The target was a DNA-binding response regulator of the OmpR family, from Actinomycetes: MAAQRVLVAEDDPDIGLLIDFKLAQAGLDVITVADGAVVLDRARATEPDLFLLDVHLPGRSGLELCADLRQDPITRDKPIMLLSGGAHQWEIDEGLAAGANEYLVKPFSPAKLLEHVQNLLSAP

The starting design was an 82-residue minibinder: SKRELDEKISNFLESEFEKMSKEERKNLLKKLAENAEIKNKFLKDLAKLFVKKMEKEGIKINKEDIKDFTRLAKKFIALLPQ

The target site had a hydrophobic middle (Ile15, Leu18, Phe21, Phe108, Pro110), bordered by Asp12, Asp14, Asp20, Lys22 and Gln25. Binder helix 1 lay against target Phe21, while helix 4 ran from target Asp12 and Asp14 to the loop around Phe108. All structures and binding outcomes here were computed by a predictive model, not measured.

## Variant 1: S10F, L32I, L80F

Binder Ser10, in helix 1, touched target Phe21, and Leu80, in helix 4, touched target Ser109. Leu32, in helix 2, had no steady target contact. Introduced together, S10F, L32I and L80F were a large improvement for predicted binding, and this variant became the incumbent, the best design so far and the base for further mutations.

Phe10 spread across target Leu18, Phe21, Lys22, Gln25 and Pro110, and Phe80 covered target Ser109 and Pro110. Binder Glu7 gained a hydrogen bond to target Gln25, although binder Leu72 and Phe76 lost target Leu18. The rings probably buried more hydrophobic surface, but no mutation was isolated.

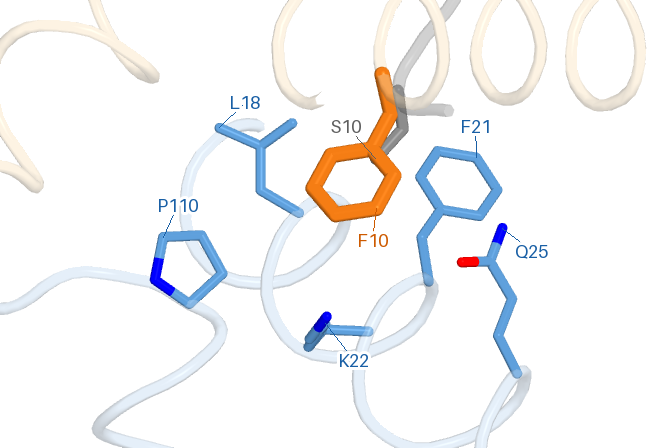
S10F, with the old side chain in gray, the new one in orange, and target Leu18, Phe21, Lys22, Gln25 and Pro110 in blue. Throughout, dashed lines are the polar contacts of just the one model drawn; some don't hold up in repeat predictions, and the text doesn't count them.

## Variant 2: R3Y, K75E, A78L

Binder Arg3 and Lys75 formed salt bridges with target Asp20 and Asp12, respectively, and Ala78 grazed target Pro107. With R3Y, K75E and A78L, the result was predicted to be a far looser binder than the incumbent.

The variant could not be placed reliably on the target. Removing both positive charges and putting a carboxylate beside the target's aspartates was a plausible cause.

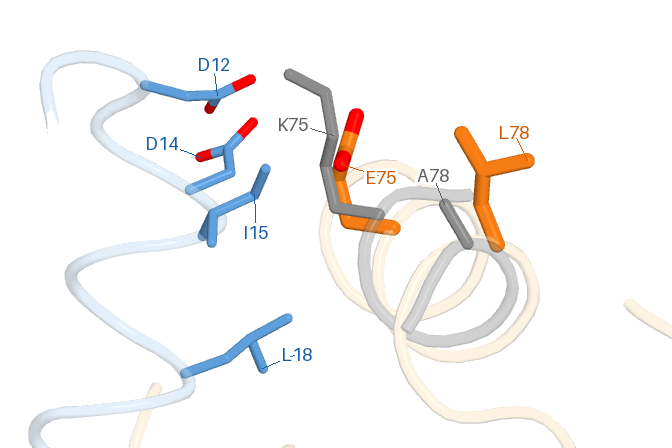
K75E and A78L, with target Asp12, Asp14, Ile15 and Leu18.

## Variant 3: R3V, K75R

Besides their salt bridges, binder Arg3 rested on target Phe21, and Lys75 lay along target Asp12, Asp14 and Ile15. R3V with K75R versus the incumbent: far weaker, by prediction.

Val3 lost the salt bridge and only brushed target Phe21. Arg75 paired with target Asp12 and Asp14 but left Ile15. Either the lost charge or the altered packing could have been responsible.

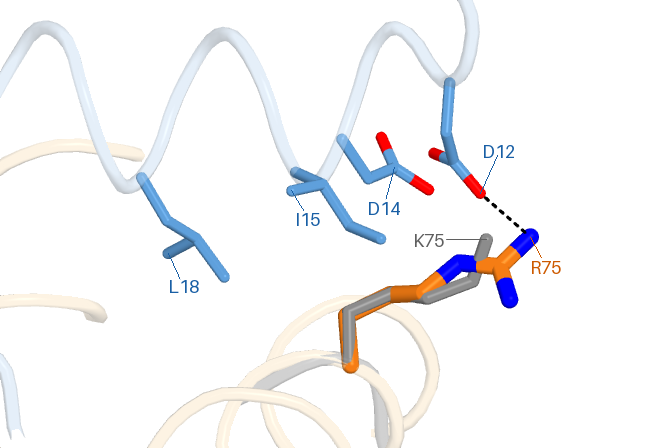
K75R, with target Asp12, Asp14, Ile15 and Leu18.

## Variant 4: F80V

Binder Phe80 sat against target Ser109 and Pro110. Here's what F80V did: it lowered predicted affinity.

Val80 merely skimmed target Pro107 and Phe108. Valine is hydrophobic too, so the position probably needed more reach and surface.

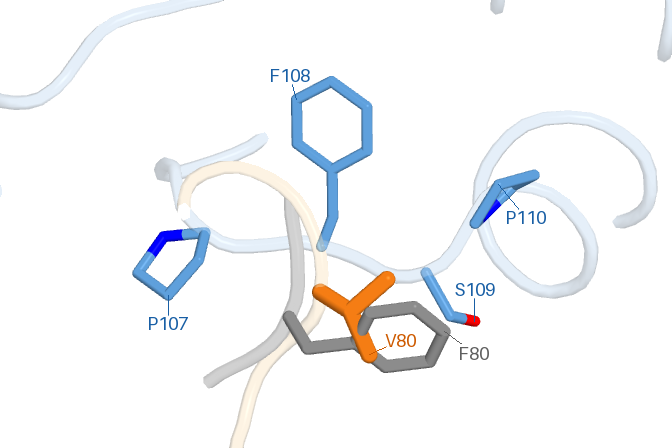
F80V, with target Pro107, Phe108, Ser109 and Pro110.

## Variant 5: E14L, A78G

Binder Glu14 formed a salt bridge with target Lys22, while Ala78 hardly met target Pro107. Binding-wise, the E14L and A78G variant was predicted to be about unchanged, and it was not kept.

Leu14 grazed target Lys22 and Gln25, and Gly78 stayed marginal. Binder Glu7 lost its hydrogen bond, while Lys75 gained a salt bridge to target Asp14. The Glu14 bridge seemed dispensable, unless these changes offset one another.

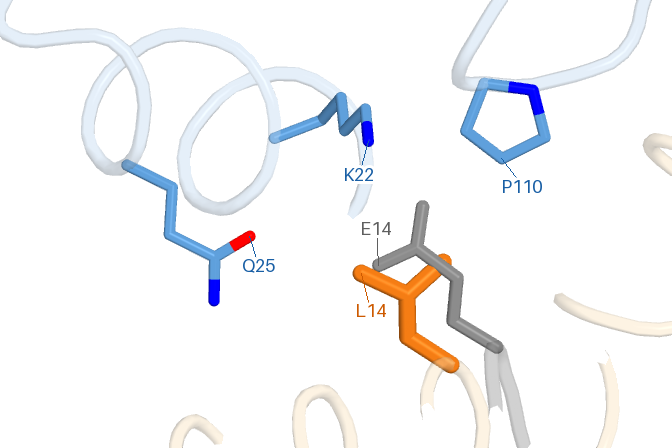
E14L, with target Lys22, Gln25 and Pro110.

## Variant 6: R3H, L79V, F80K

Binder Leu79 nestled against target Ile15, Leu18 and Pro110 and made a backbone-to-backbone hydrogen bond with Phe108. Binder Arg3 held target Asp20, and Phe80 covered target Ser109 and Pro110. The computed verdict on R3H, L79V and F80K: a large loss.

No dependable binding arrangement emerged. Shrinking one hydrophobic residue, charging its neighbor and removing the arginine probably weakened both helices' hold.

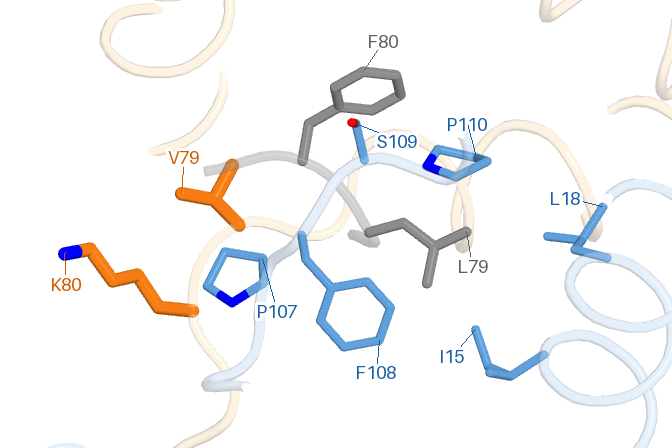
F80K and L79V laid onto the earlier design's pose, with target Ile15, Leu18 and Pro107 through Pro110.

## Variant 7: E7V, P81M

Binder Glu7 touched target Phe21 and hydrogen-bonded to Gln25. Pro81, just past helix 4, leaned on target Phe108. Introduced into this binder, E7V and P81M were a setback for predicted binding.

Val7 kept target Phe21 without the hydrogen bond, and Met81 only brushed target Pro107. Valine's modest helix propensity or methionine's bulk might have contributed.

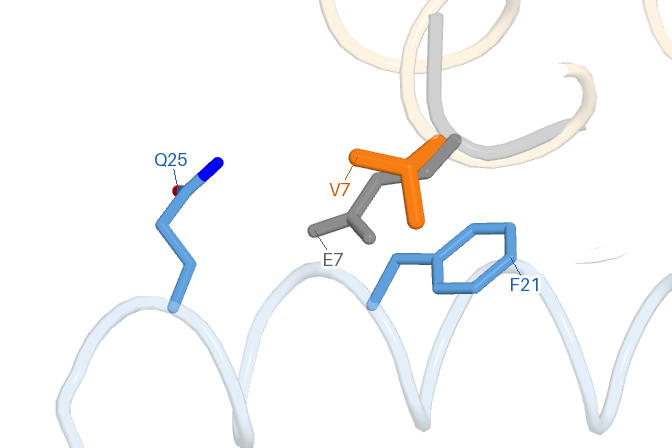
E7V, with target Phe21 and Gln25.

## Variant 8: F10Y

Binder Phe10 contacted target Leu18, Phe21, Lys22, Gln25 and Pro110. With F10Y, the modelled result was a looser binder than the incumbent.

Tyr10 lost target Gln25 and Pro110. The added hydroxyl, which is costly to bury without a partner, probably suited this largely nonpolar spot poorly.

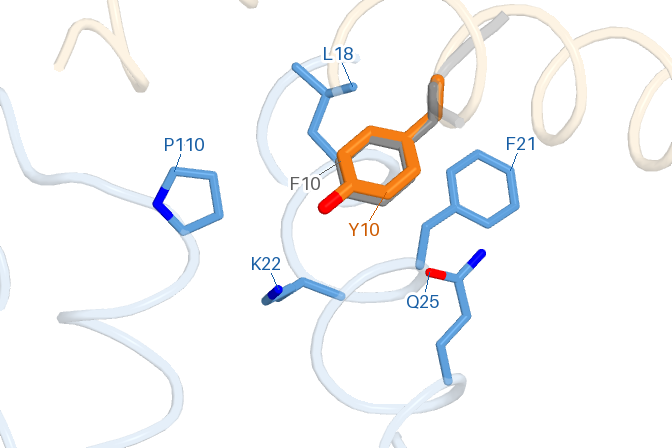
F10Y, with target Leu18, Phe21, Lys22, Gln25 and Pro110.

## Variant 9: K75H

Binder Lys75 reached past target Ile15 and Asp14 to pair with Asp12. K75H versus the incumbent: much weaker in the prediction.

His75 hydrogen-bonded to target Asp14 and kept Ile15, but lost Asp12. A shorter, mostly neutral side chain apparently could not replace lysine at this acidic edge.

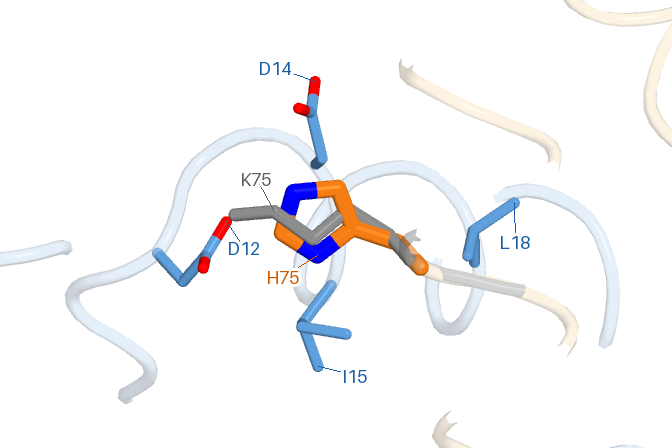
K75H, with target Asp12, Asp14, Ile15 and Leu18.

## Variant 10: D6K, L79H

Binder Asp6 lay against target Leu17 and Phe21, and Leu79 against target Ile15, Leu18 and Pro110. Here's what D6K and L79H did: they sharply lowered computed affinity.

Lys6 kept the same partners. His79 retained target Ile15 and the backbone bond to Phe108, but exchanged Leu18 and Pro110 for Lys106. A polar ring on hydrophobic surface was the likelier problem, though D6K could not be excluded.

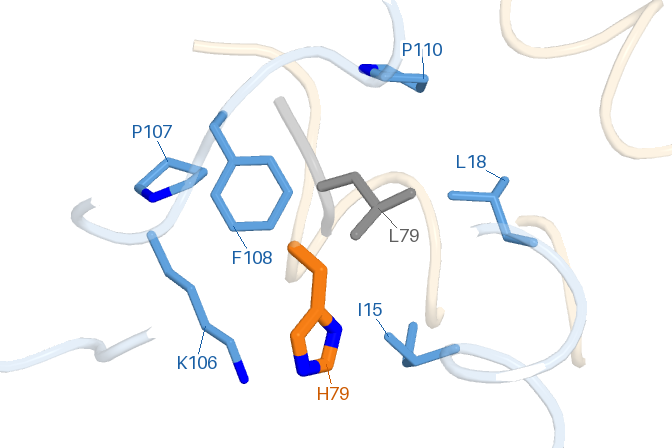
L79H, with target Ile15, Leu18, Lys106, Pro107, Phe108 and Pro110.

## Variant 11: E7L

Binder Glu7 met target Phe21 and hydrogen-bonded to Gln25. Binding-wise, the E7L variant was modelled as essentially unchanged, so the incumbent stayed.

Leu7 preserved the packing but not the hydrogen bond, and binder Lys75 gained a salt bridge to target Asp14. That hydrogen bond therefore looked optional.

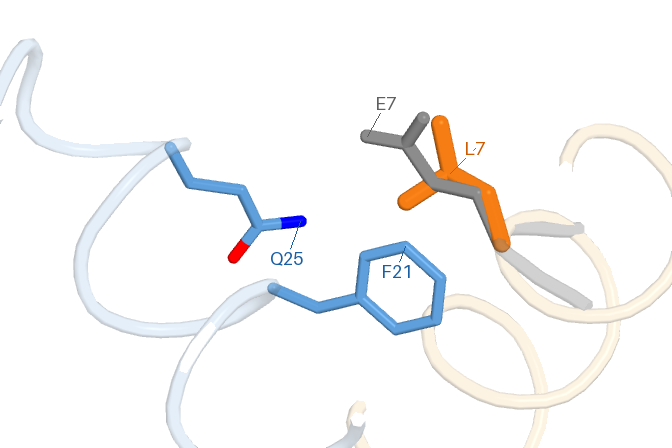
E7L, with target Phe21 and Gln25.

## Variant 12: E7D, F10Y

Binder Glu7 and Phe10 both contacted target Phe21 and Gln25, with the ring also reaching Leu18, Lys22 and Pro110. The predicted verdict on E7D with F10Y: a large loss.

Asp7 lost the hydrogen bond, and Tyr10 again lost target Pro110. Since F10Y alone cost less, aspartate probably added a penalty. Leucine had dropped the same bond harmlessly, pointing instead to aspartate's shortness or poor helix propensity.

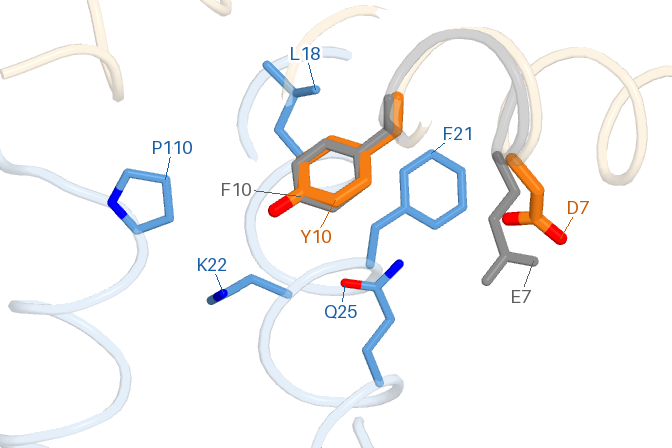
F10Y and E7D, with target Leu18, Phe21, Lys22, Gln25 and Pro110.

## Variant 13: M20L, A78E

Binder Met20, in a loop, had no lasting target contact, and Ala78 grazed target Pro107. Introduced together, M20L and A78E were an improvement for predicted binding, giving a new incumbent.

Leu20 stayed off the interface, and Glu78 only skimmed target Ile15 and Pro107. However, binder Leu79 gained target Ile19, and Phe80 gained target Leu18 and Leu113. Helix 4 may have seated more snugly, through either mutation or both.

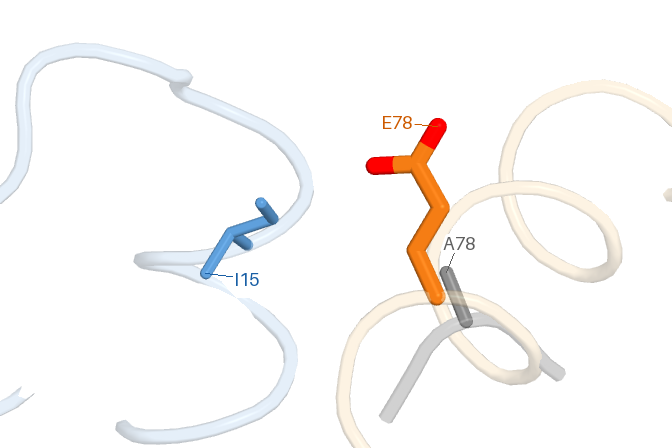
A78E, with target Ile15.

## Variant 14: A33K

Binder Ala33, in helix 2, made no consistent target contact. With A33K, the binder was predicted to be looser than the incumbent.

Lys33 made none either, so the contacts did not explain the result.

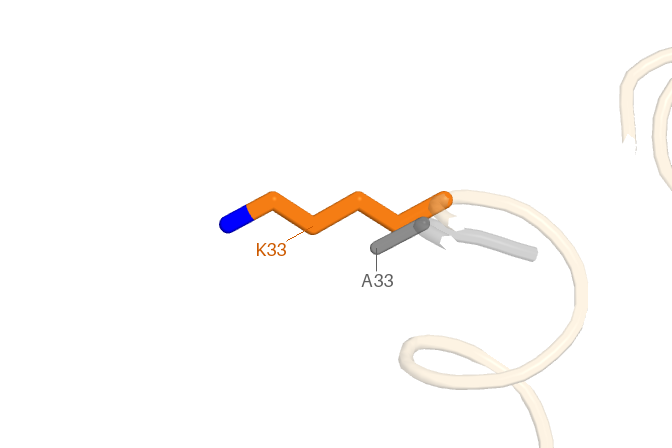
A33K, with no target residue close enough to be drawn.

## Variant 15: N11S

Binder Asn11, in helix 1, hydrogen-bonded to target Gln25. N11S versus the incumbent: far weaker, as computed.

Ser11 scarcely reached target Gln25, and binder Glu7 lost its bond to that residue too. Serine was probably too short to sustain this polar network, and a new contact between binder Phe80 and target Ile19 did not compensate.

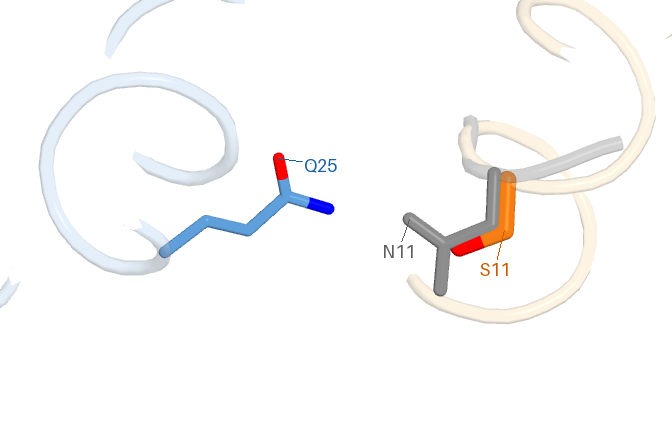
N11S, with target Gln25.

## Variant 16: P81G

In this incumbent, binder Pro81 only brushed target Phe108. Here's what P81G did: it raised predicted affinity, and the variant became the incumbent.

Gly81 just grazed target Pro107, so the contacts offered little explanation. A more flexible backbone may have eased the fit of the neighboring helix end.

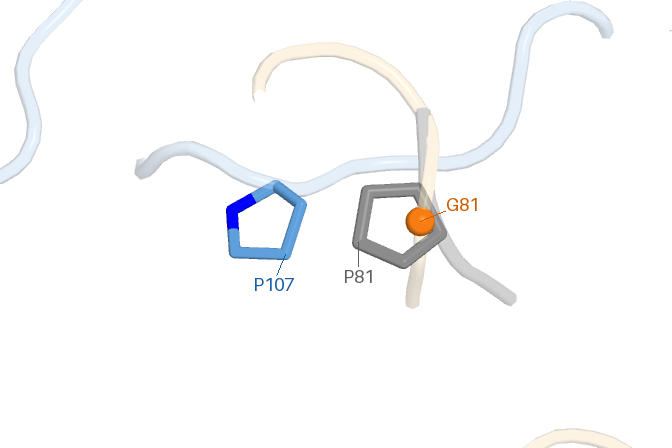
P81G, with target Pro107.

## Variant 17: F80E

Binder Phe80 now lay among target Leu18, Phe108, Ser109, Pro110 and Leu113. The modelled verdict on F80E: a large loss.

Glu80 kept only glancing contact with target Ser109 and Pro110, and binder Glu7, Glu14 and Phe76 also lost contacts. A carboxylate was presumably too costly to bury in this hydrophobic patch.

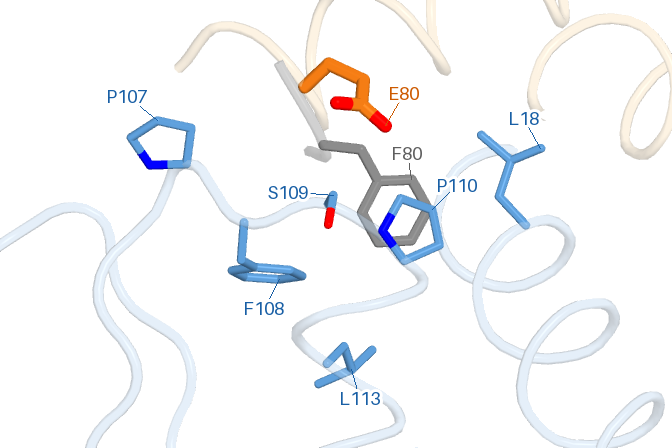
F80E, with target Leu18, Pro107 through Pro110, and Leu113.

## The best design and what the target wanted

The best design carried S10F, M20L, L32I, A78E, L80F and P81G. It had a confidently modelled interface and was predicted to bind far better than the start.

Its sequence was: SKRELDEKIFNFLESEFEKLSKEERKNLLKKIAENAEIKNKFLKDLAKLFVKKMEKEGIKINKEDIKDFTRLAKKFIELFGQ

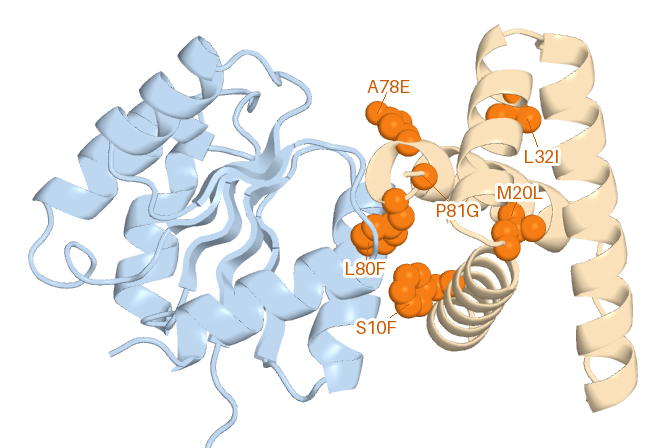
The final complex, with the target in pale blue, the binder in pale orange and the mutated side chains as orange spheres.

The predictions favored large nonpolar side chains over the middle of the site: binder Phe10 against target Leu18 and Phe21, and binder Phe80 against target Leu18, Pro110 and Leu113. At the rim, they favored a long, positive Lys75 for target Asp12 and a hydrogen-bonding Asn11 for target Gln25. Binder Leu79, on target Ile15 and Ile19 and backbone-bonded to Phe108, also looked important, as did binder Arg3 at target Asp20, though neither was mutated alone. Glycine was preferred to proline at binder position 81, and positions 7 and 14 appeared to tolerate leucine.

On the binder, the predictions argued against tyrosine at 10, a small or charged residue at 80, shorter side chains at 11 and 75, lysine at 33 and probably aspartate at 7.